Client: The target is a DUF3617 family protein from Kerstersia, possibly just one domain of it: MKLSQFAVAASLAVLSSQGQAAQYPFADLQAFQGLENGLWHWTMTTQPRQPVIPDQDQRRCVDIARSLERAMQEIQKNAPQCAIQVQSDTAERAELSSQCPAMQIMPGIAVPAMQISYLVQRLGKNEIQVVATAPNFLTGSGNLSFRHQAQRLGACPQQ

The starting minibinder is: DDDDEDRDRRIRELGAAFLFVLLMNYLMYDAIFDDGDGRDRLLEFVERLVRVYFPDLDDDEYRELADFFRRFVRR

Predicted starting complex, target first:
């Protein structure tokens, strides 16, 4: 009993460690390297515009390394069924996809299998754009894209 | 007949898929910001959309569906 539990636990621990490094590699993308901590301005819009999804315009202090690490942890925790694959990774551009299997939520309510595509573009030393694209389930055809644009404004206020 | 049931199922599937996409987009948003107010606003928005897409759910079914979506954004 304890020997077999040891073997199972060791196998799961090894898989978890390796999966962590390969599963959600946001922190390792070349396009995110060299971004500086500070006060960042972030906007989000949709294409096509969707009145039910209001535009976002926020300014927040960001610790880049911590934010990227948190992103990995939150995605693994909240959407473990979705696998992220890196299609390309350069200093100026990254392409990723999230492959989500079909999911039965309740009797009579299911989420179909889908792919969410991510295009990351480094637009400057401290400027990045991320476009997330999924099928447009509001209209039943075509795509809906969420365009995030972030730019460093300067140092955070003291404290 | 079965056509009405198929249409209703399709509408529910589209609604659920849209809410899932919105929540996946929120995970990317939250990755850059630790914004508790933003998370609460998103959850309130999702709960309103659940009423729009699933108007015939009783209170227990509604709570079960809303709890499912809430788990995607819990810390």
């Amino acid at each position: 009993m304890k020997l077999s539990q040891f073997a199972v636990a060791a196998s799961l621990a090894v898989l978890s460690s390796q999966g962590q490094a390969a599963q959600y590699p946001f922190a390792d993308l070349q396009a995110f390297q060299g971004l500086e901590n500070g006060l960042w301005h972030w906007t989000m819009t949709t294409q096509p515009r969707q009145p039910v999804i209001p535009d976002q315009d926020q300014r927040r202090c960001v610790d880049i390394a911590r934010s990227l690490e948190r992103a990995m942890q939150e995605i693994q925790k909240n959407a473990p069924q979705c696998a992220i694959q890196v299609q390309s990774d350069t200093a100026e551009r990254a392409e990723l996809s999230s492959q989500c299997p079909a999911m039965q939520i309740m009797p009579g309510i299911a989420v179909p299998a889908m792919q969410i595509s991510y295009l990351v573009q480094r637009l400057g030393k401290n400027e990045i754009q991320v476009v997330a694209t999924a099928p447009n389930f509001l209209t039943g055809s075509g795509n809906l894209s969420f365009r995030h644009q972030a730019q460093r404004l300067g140092a955070c206020p003291q404290q | 007949d079965d056509d009405d049931e198929d249409r209703d199922r399709r509408i529910r599937e589209l609604g659920a898929a849209f809410l899932f996409v919105l929540l996946m987009n929120y995970l990317m948003y939250d990755a850059i910001f630790d914004d508790g107010d933003g998370r609460d606003r998103l959850l309130e928005f999702v709960e309103r959309l659940v009423r729009v897409y699933f108007p015939d759910l009783d209170d227990d079914e509604y709570r079960e569906l809303a709890d499912f979506f809430r788990r995607f954004v819990r810390r």

Where does it sit?

Consultant: Its first helix lies along a largely hydrophobic surface that includes the target's Trp42, Ile53, Met114, Phe137 and Phe146. Its third helix meets the target's Met103, Ile105 and Met106. All structures and outcomes here are computed, with no experimental check.

Client: What happens with tyrosine in place of Phe18 and proline in place of Leu22, in the binder's first helix?

Consultant: The predicted effect is negative. Phe18 rests against the target's Ile53 and Leu138, and Leu22 grazes Ile53 and Phe146, but the new design has no reliable placement. Proline probably disrupts the helix, though the tyrosine may contribute.

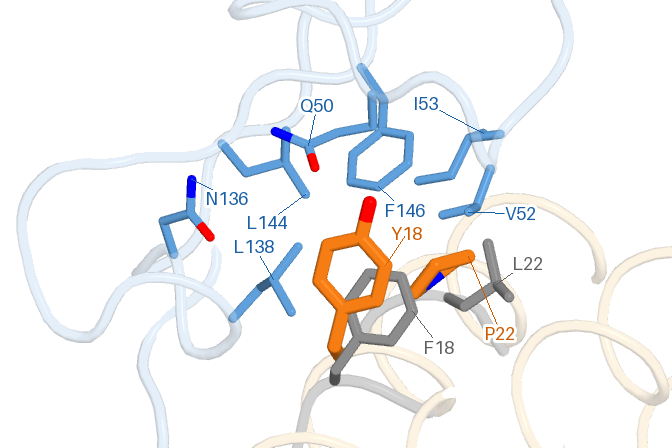
Tyrosine at 18 and proline at 22 near the target's Ile53, Leu138 and Phe146, with old side chains gray, new ones orange and target residues blue. In every panel, a dashed line is a polar contact in that particular model; a bond that most other predictions lack is treated as absent in the text.

Client: And glycine in place of Ala31, with proline in place of Glu64?

Consultant: The modelled interaction stays about the same. In the first helix, glycine only brushes the target's Ala71, which alanine sits against. In the third, position 64 and the binder's Glu61 both lose the target's Met106, so those contacts seem dispensable. The starting design remains the reference.

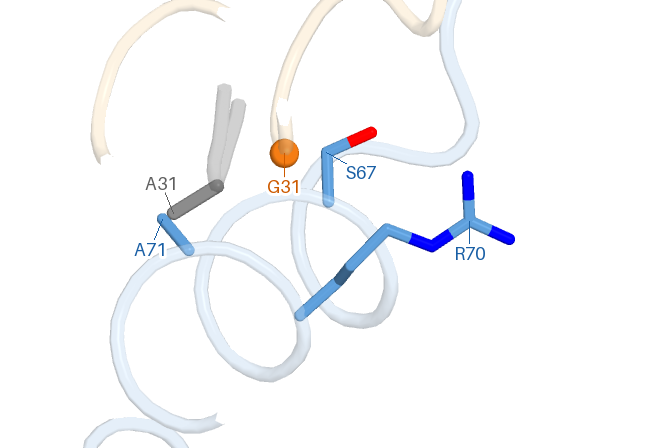
Glycine at 31 with the target's Ser67, Arg70 and Ala71.

Client: What about arginine in place of Glu13 and glutamate in place of Asp60?

Consultant: This design is expected to be a stronger binder and becomes the reference. Position 13, in the first helix, skims the target's Ala110 and Pro112 before and after, while position 60, in the third, has no lasting contact either way. The contacts don't explain the gain.

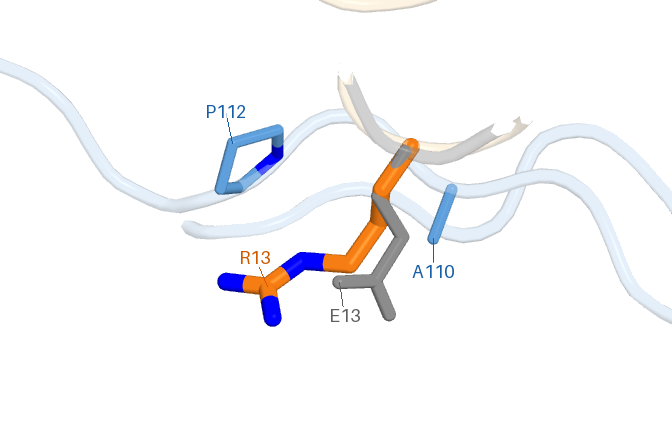
Arginine at 13 with the target's Ala110 and Pro112.

Client: How does phenylalanine in place of Leu57 fare?

Consultant: It is predicted to bind more weakly. Leu57, in the loop before the binder's third helix, leans on the target's Ile109. With phenylalanine, the binder's position becomes uncertain, perhaps because the rigid ring is too bulky there.

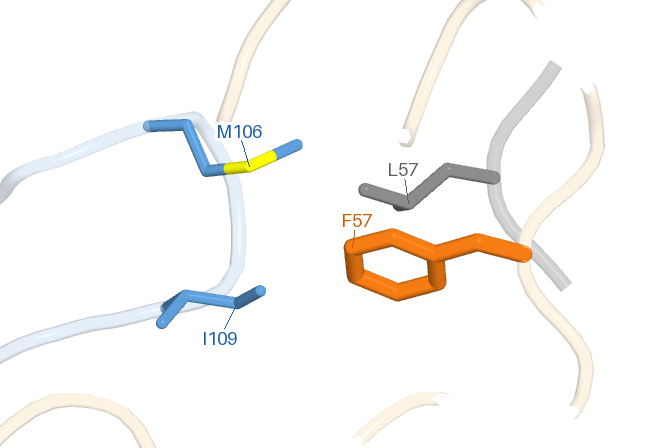
Phenylalanine at 57 with the target's Met106 and Ile109.

Client: Suppose we put tyrosine in place of Asp35 and methionine in place of Phe54.

Consultant: The modelled interaction gets weaker. Both are binder loop residues: Asp35 forms a salt bridge with the target's Arg60, and Phe54 contacts its Ile109. No dependable pose emerges afterward. Tyrosine cannot supply the negative charge, but either change could be responsible.

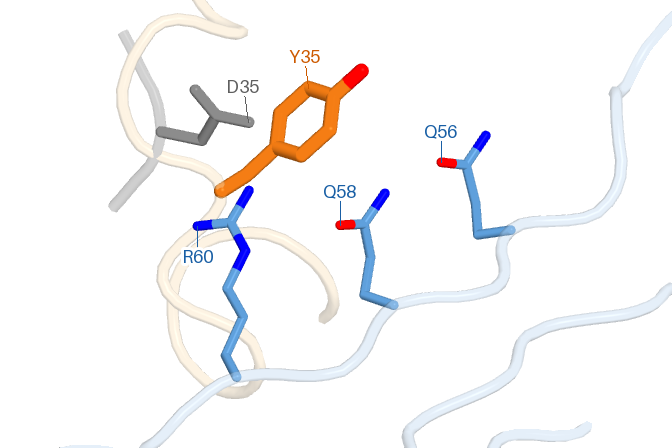
Tyrosine at 35, laid onto the earlier design's pose, with the target's Gln56, Gln58 and Arg60.

Client: What does glycine in place of Ala17 do?

Consultant: The predicted effect is positive, making this the reference. Alanine presses against the target's Pro112 and Phe137, whereas glycine touches them only lightly. The binder's Ala16 and Met24 gain contacts with the target's Val111 and Ile116, although Leu22 loses Ile53. Removing the methyl group may let the first helix settle closer, outweighing glycine's usual cost to helix stability.

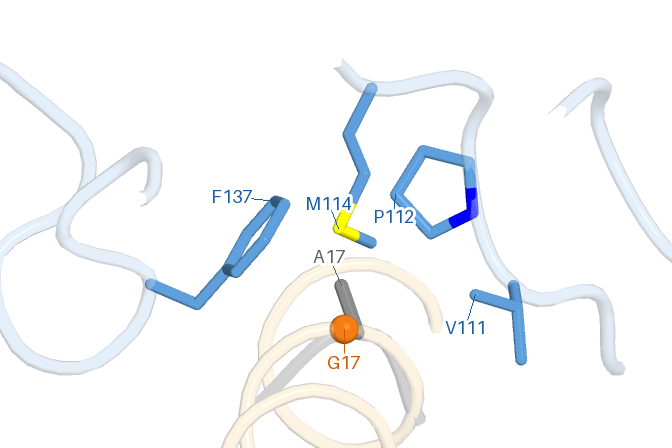
Glycine at 17 with the target's Val111, Pro112, Met114 and Phe137.

Client: And tyrosine in place of Phe54, with isoleucine in place of Phe68?

Consultant: That is expected to be a weaker binder. Tyrosine keeps the contact with the target's Ile109, and isoleucine, in the third helix, keeps Ile105 and adds Met106. However, the binder's Leu57 loses Ile109 and Glu61 loses Met106. This patch may fit less well, despite new contacts elsewhere, but neither change can be singled out.

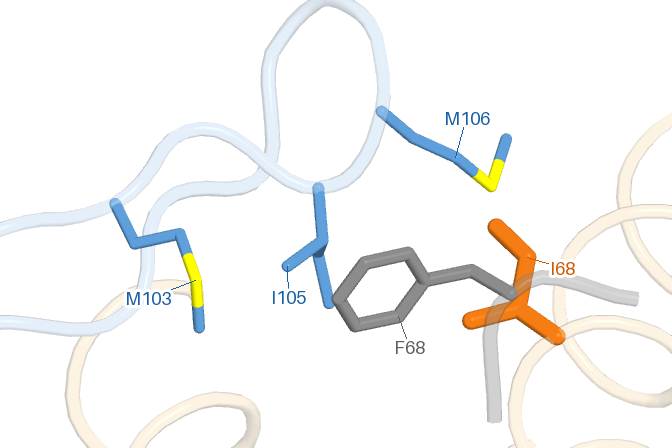
Isoleucine at 68 with the target's Met103, Ile105 and Met106.

Client: What about valine in place of Leu57?

Consultant: The predicted effect is neutral, so the reference stands. The shorter valine hardly reaches the target's Ile109. Taken with the phenylalanine result, this suggests that the position tolerates a looser contact better than extra bulk.

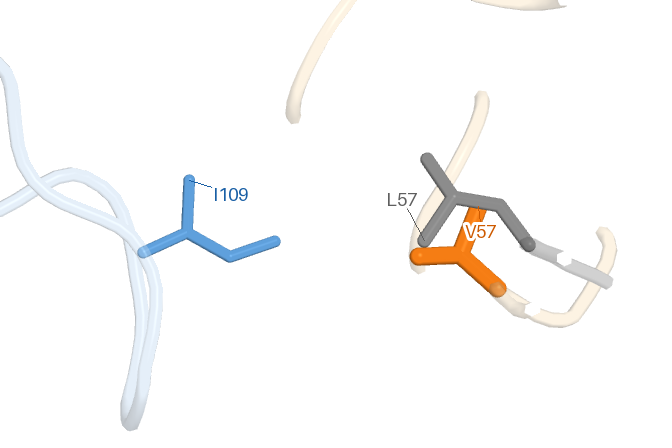
Valine at 57 with the target's Ile109.

Client: How about glutamine in place of Asn25?

Consultant: The modelled interaction is essentially unchanged, and we keep asparagine. Either amide, midway along the first helix, lies against the target's Phe146 and hydrogen bonds to its His148, so the extra length seems easily accommodated. The binder's Tyr26 also picks up the target's Met44, without evident benefit.

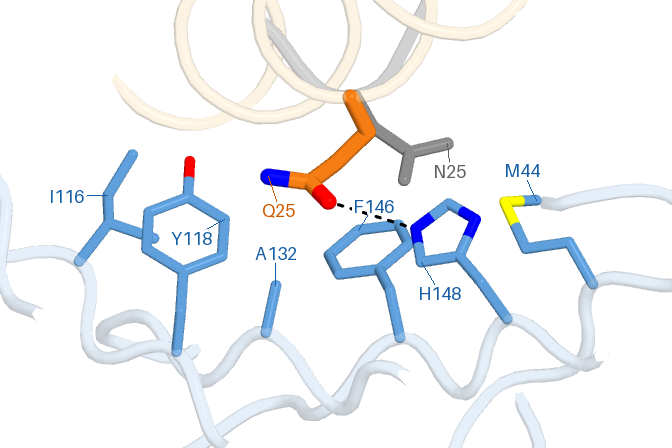
Glutamine at 25 with the target's Met44, Phe146, His148 and nearby residues.

Client: What comes of alanine in place of Phe18 and glutamate in place of Leu27?

Consultant: The design is predicted to bind about as tightly as the reference, which stays. Alanine loses the target's Ile53 but touches Phe137 and Leu138, while the binder's Leu22 takes up Ile53. Glutamate trades a hydrophobic contact with the target's Ile75 for a place beside Glu74, a like charge. Both changes look costly, so the contacts don't fully explain the tolerance.

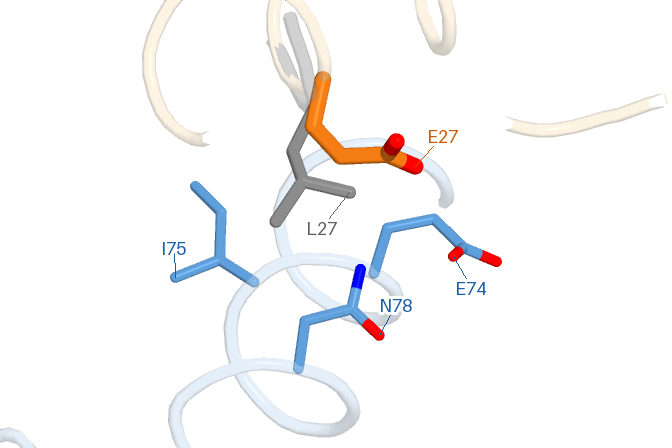
Glutamate at 27 with the target's Glu74, Ile75 and Asn78.

Client: And lysine in place of Gly17?

Consultant: It is expected to be a much weaker binder. Glycine faces the target's Val111, Pro112, Met114 and Phe137, and with lysine no convincing pose remains. A long, charged side chain probably has neither room nor a partner in this nonpolar spot, consistent with glycine outperforming alanine.

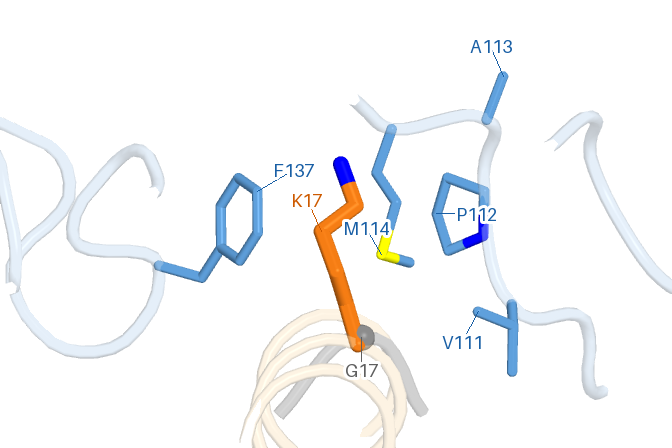
Lysine at 17 with the target's Val111, Pro112, Met114 and Phe137.

Client: What if we use leucine in place of Asp30 and methionine in place of Phe72?

Consultant: The modelled interaction gets stronger, and both changes enter the reference. Position 30 has no persistent target contact in either form. In the third helix, phenylalanine's packing against the target's Asn78 gives way to a backbone hydrogen bond with it. The binder's Tyr26 gains the target's Met44 and Ile53, and Met24 shifts from Ile116 to Ile75, while a few other contacts disappear. Leucine favors helices more than aspartate does, which might help, but the credit belongs to the pair.

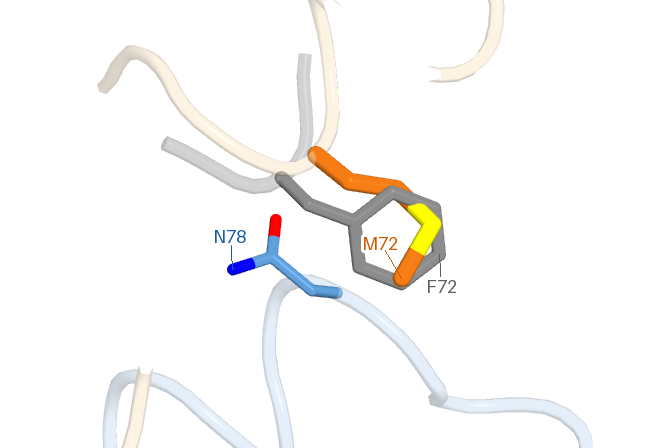
Methionine at 72 with the target's Asn78.

Client: How do phenylalanine in place of Arg12 and leucine in place of Phe18 fare?

Consultant: The predicted effect is strongly negative. Arg12, in the first helix, grazes the target's Gly108 and Ile109, whereas phenylalanine there finds no stable contact. Leucine at 18 keeps the target's Leu138 but loses Ile53. Since an earlier design tolerates alanine at 18, losing that ring is an incomplete explanation. The change at 12 may matter, but it is not isolated.

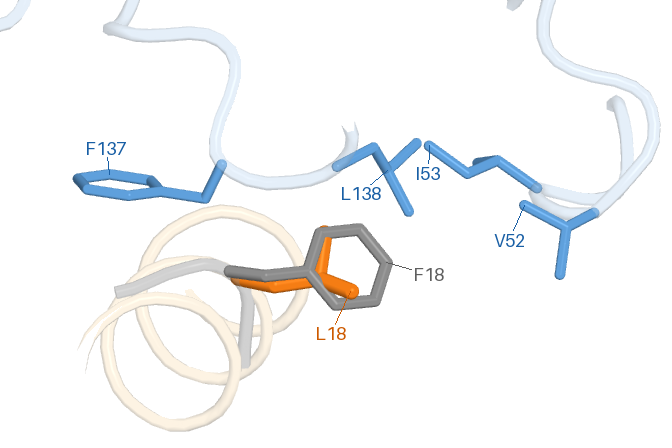
Leucine at 18 with the target's Val52, Ile53, Phe137 and Leu138.

Client: What about glycine in place of Ile32 and leucine in place of Tyr53?

Consultant: This design is predicted to bind more tightly and takes over as the reference. Glycine, late in the first helix, gives up side-chain contacts with the target's Trp42 and Ser67 but keeps the backbone hydrogen bonds to Ser67 and Arg70. Position 53, in the second helix, lets go of the target's Leu138, and Met72 loses its hydrogen bond. Meanwhile, the binder's Arg12, Leu22 and Tyr29 gain the target's Ile109, Phe146 and Thr43, respectively. The two smaller residues may together let the first helix seat better.

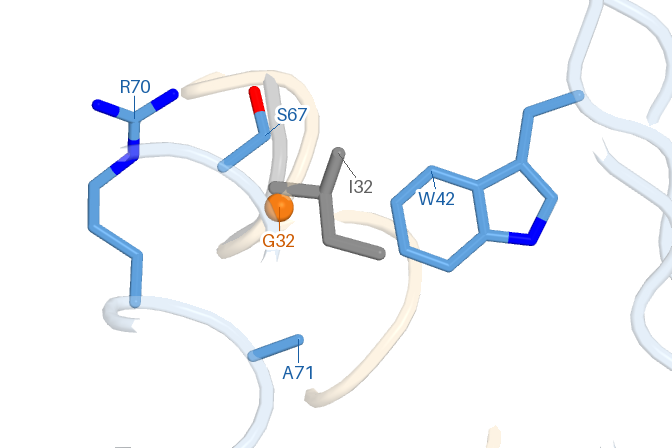
Glycine at 32 with the target's Trp42, Ser67, Arg70 and Ala71.

Client: And valine in place of Ala16, with asparagine in place of Arg39?

Consultant: The modelled interaction gets much weaker. Valine still meets the target's Val111, but asparagine, in the second helix, loses arginine's salt bridge to the target's Glu74. The hydrogen bond from the binder's Asn25 to His148 also disappears. The missing charge pair is a plausible cause, as is a branched valine displacing the first helix.

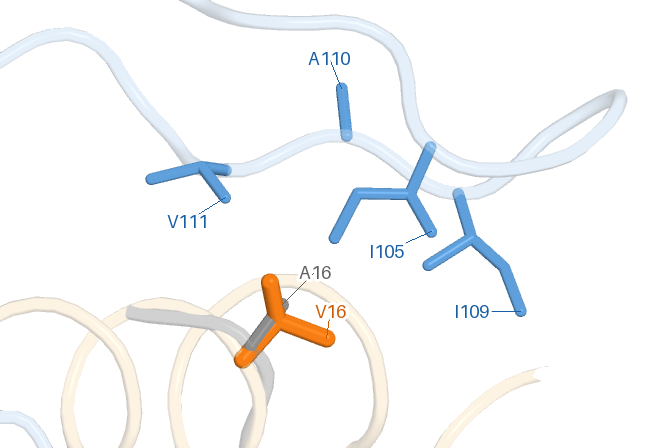
Valine at 16 with the target's Ile105, Ile109, Ala110 and Val111.

Client: What happens with glutamine in place of Asn25 together with glycine in place of Ala31?

Consultant: The predicted effect is negligible, and neither change is kept. Glutamine retains the target's Phe146 and His148 and adds a hydrogen bond to Tyr118. Glycine loses alanine's backbone hydrogen bond to the target's Arg70 and most of its contact with Glu74. These might cancel, though each change also appears in an earlier neutral design.

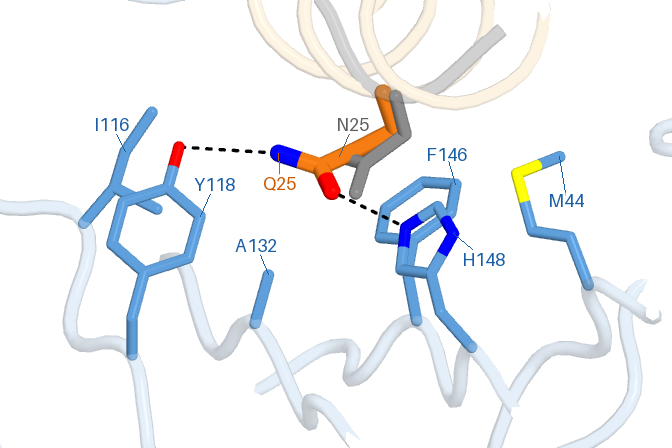
Glutamine at 25 with the target's Tyr118, Phe146, His148 and nearby residues.

Client: Which design is best overall?

Consultant: The reference carrying Arg13, Gly17, Leu30, Gly32, Leu53, Glu60 and Met72. It is expected to be a much stronger binder than the starting design, and its interface is modelled with confidence: DDDDEDRDRRIRRLGAGFLFVLLMNYLMYLAGFDDGDGRDRLLEFVERLVRVLFPDLDDEEYRELADFFRRMVRR

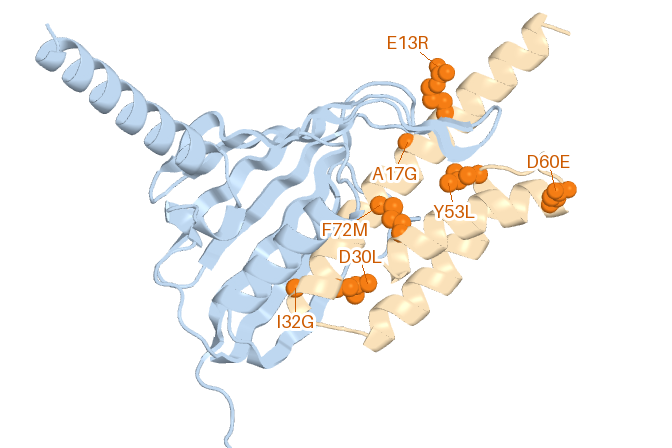
The final complex, with the target pale blue, the binder pale orange and side chains that differ from the start as orange spheres.

Client: So what does this target want from a binder?

Consultant: The predictions favor an unbroken first helix with a hydrophobic face. The binder's Phe20, Val21, Met24 and Met28 cover the target's Met114, Phe146 and Ile75, while Tyr29 and Phe33 meet its Trp42. These positions are never varied, so their importance is inferred from contacts. The same goes for the binder's Leu65 and Phe69, which join Phe54, Leu57 and Phe68 on the target's Ile105 and Ile109 patch.

The clearest preferences are glycine at binder position 17 and leucine or valine at 57. Paired changes also support glycine at 32 with leucine at 53, arginine at 13 with glutamate at 60, and leucine at 30 with methionine at 72. For polar contacts, the predictions favor an amide at 25 facing the target's His148 and, less certainly, Asp35 and Arg39 opposite its Arg60 and Glu74.

They argue against lysine at 17 and phenylalanine at 57. Proline at 22, phenylalanine at 12 and valine at 16 are also suspect, although each appears only alongside another change.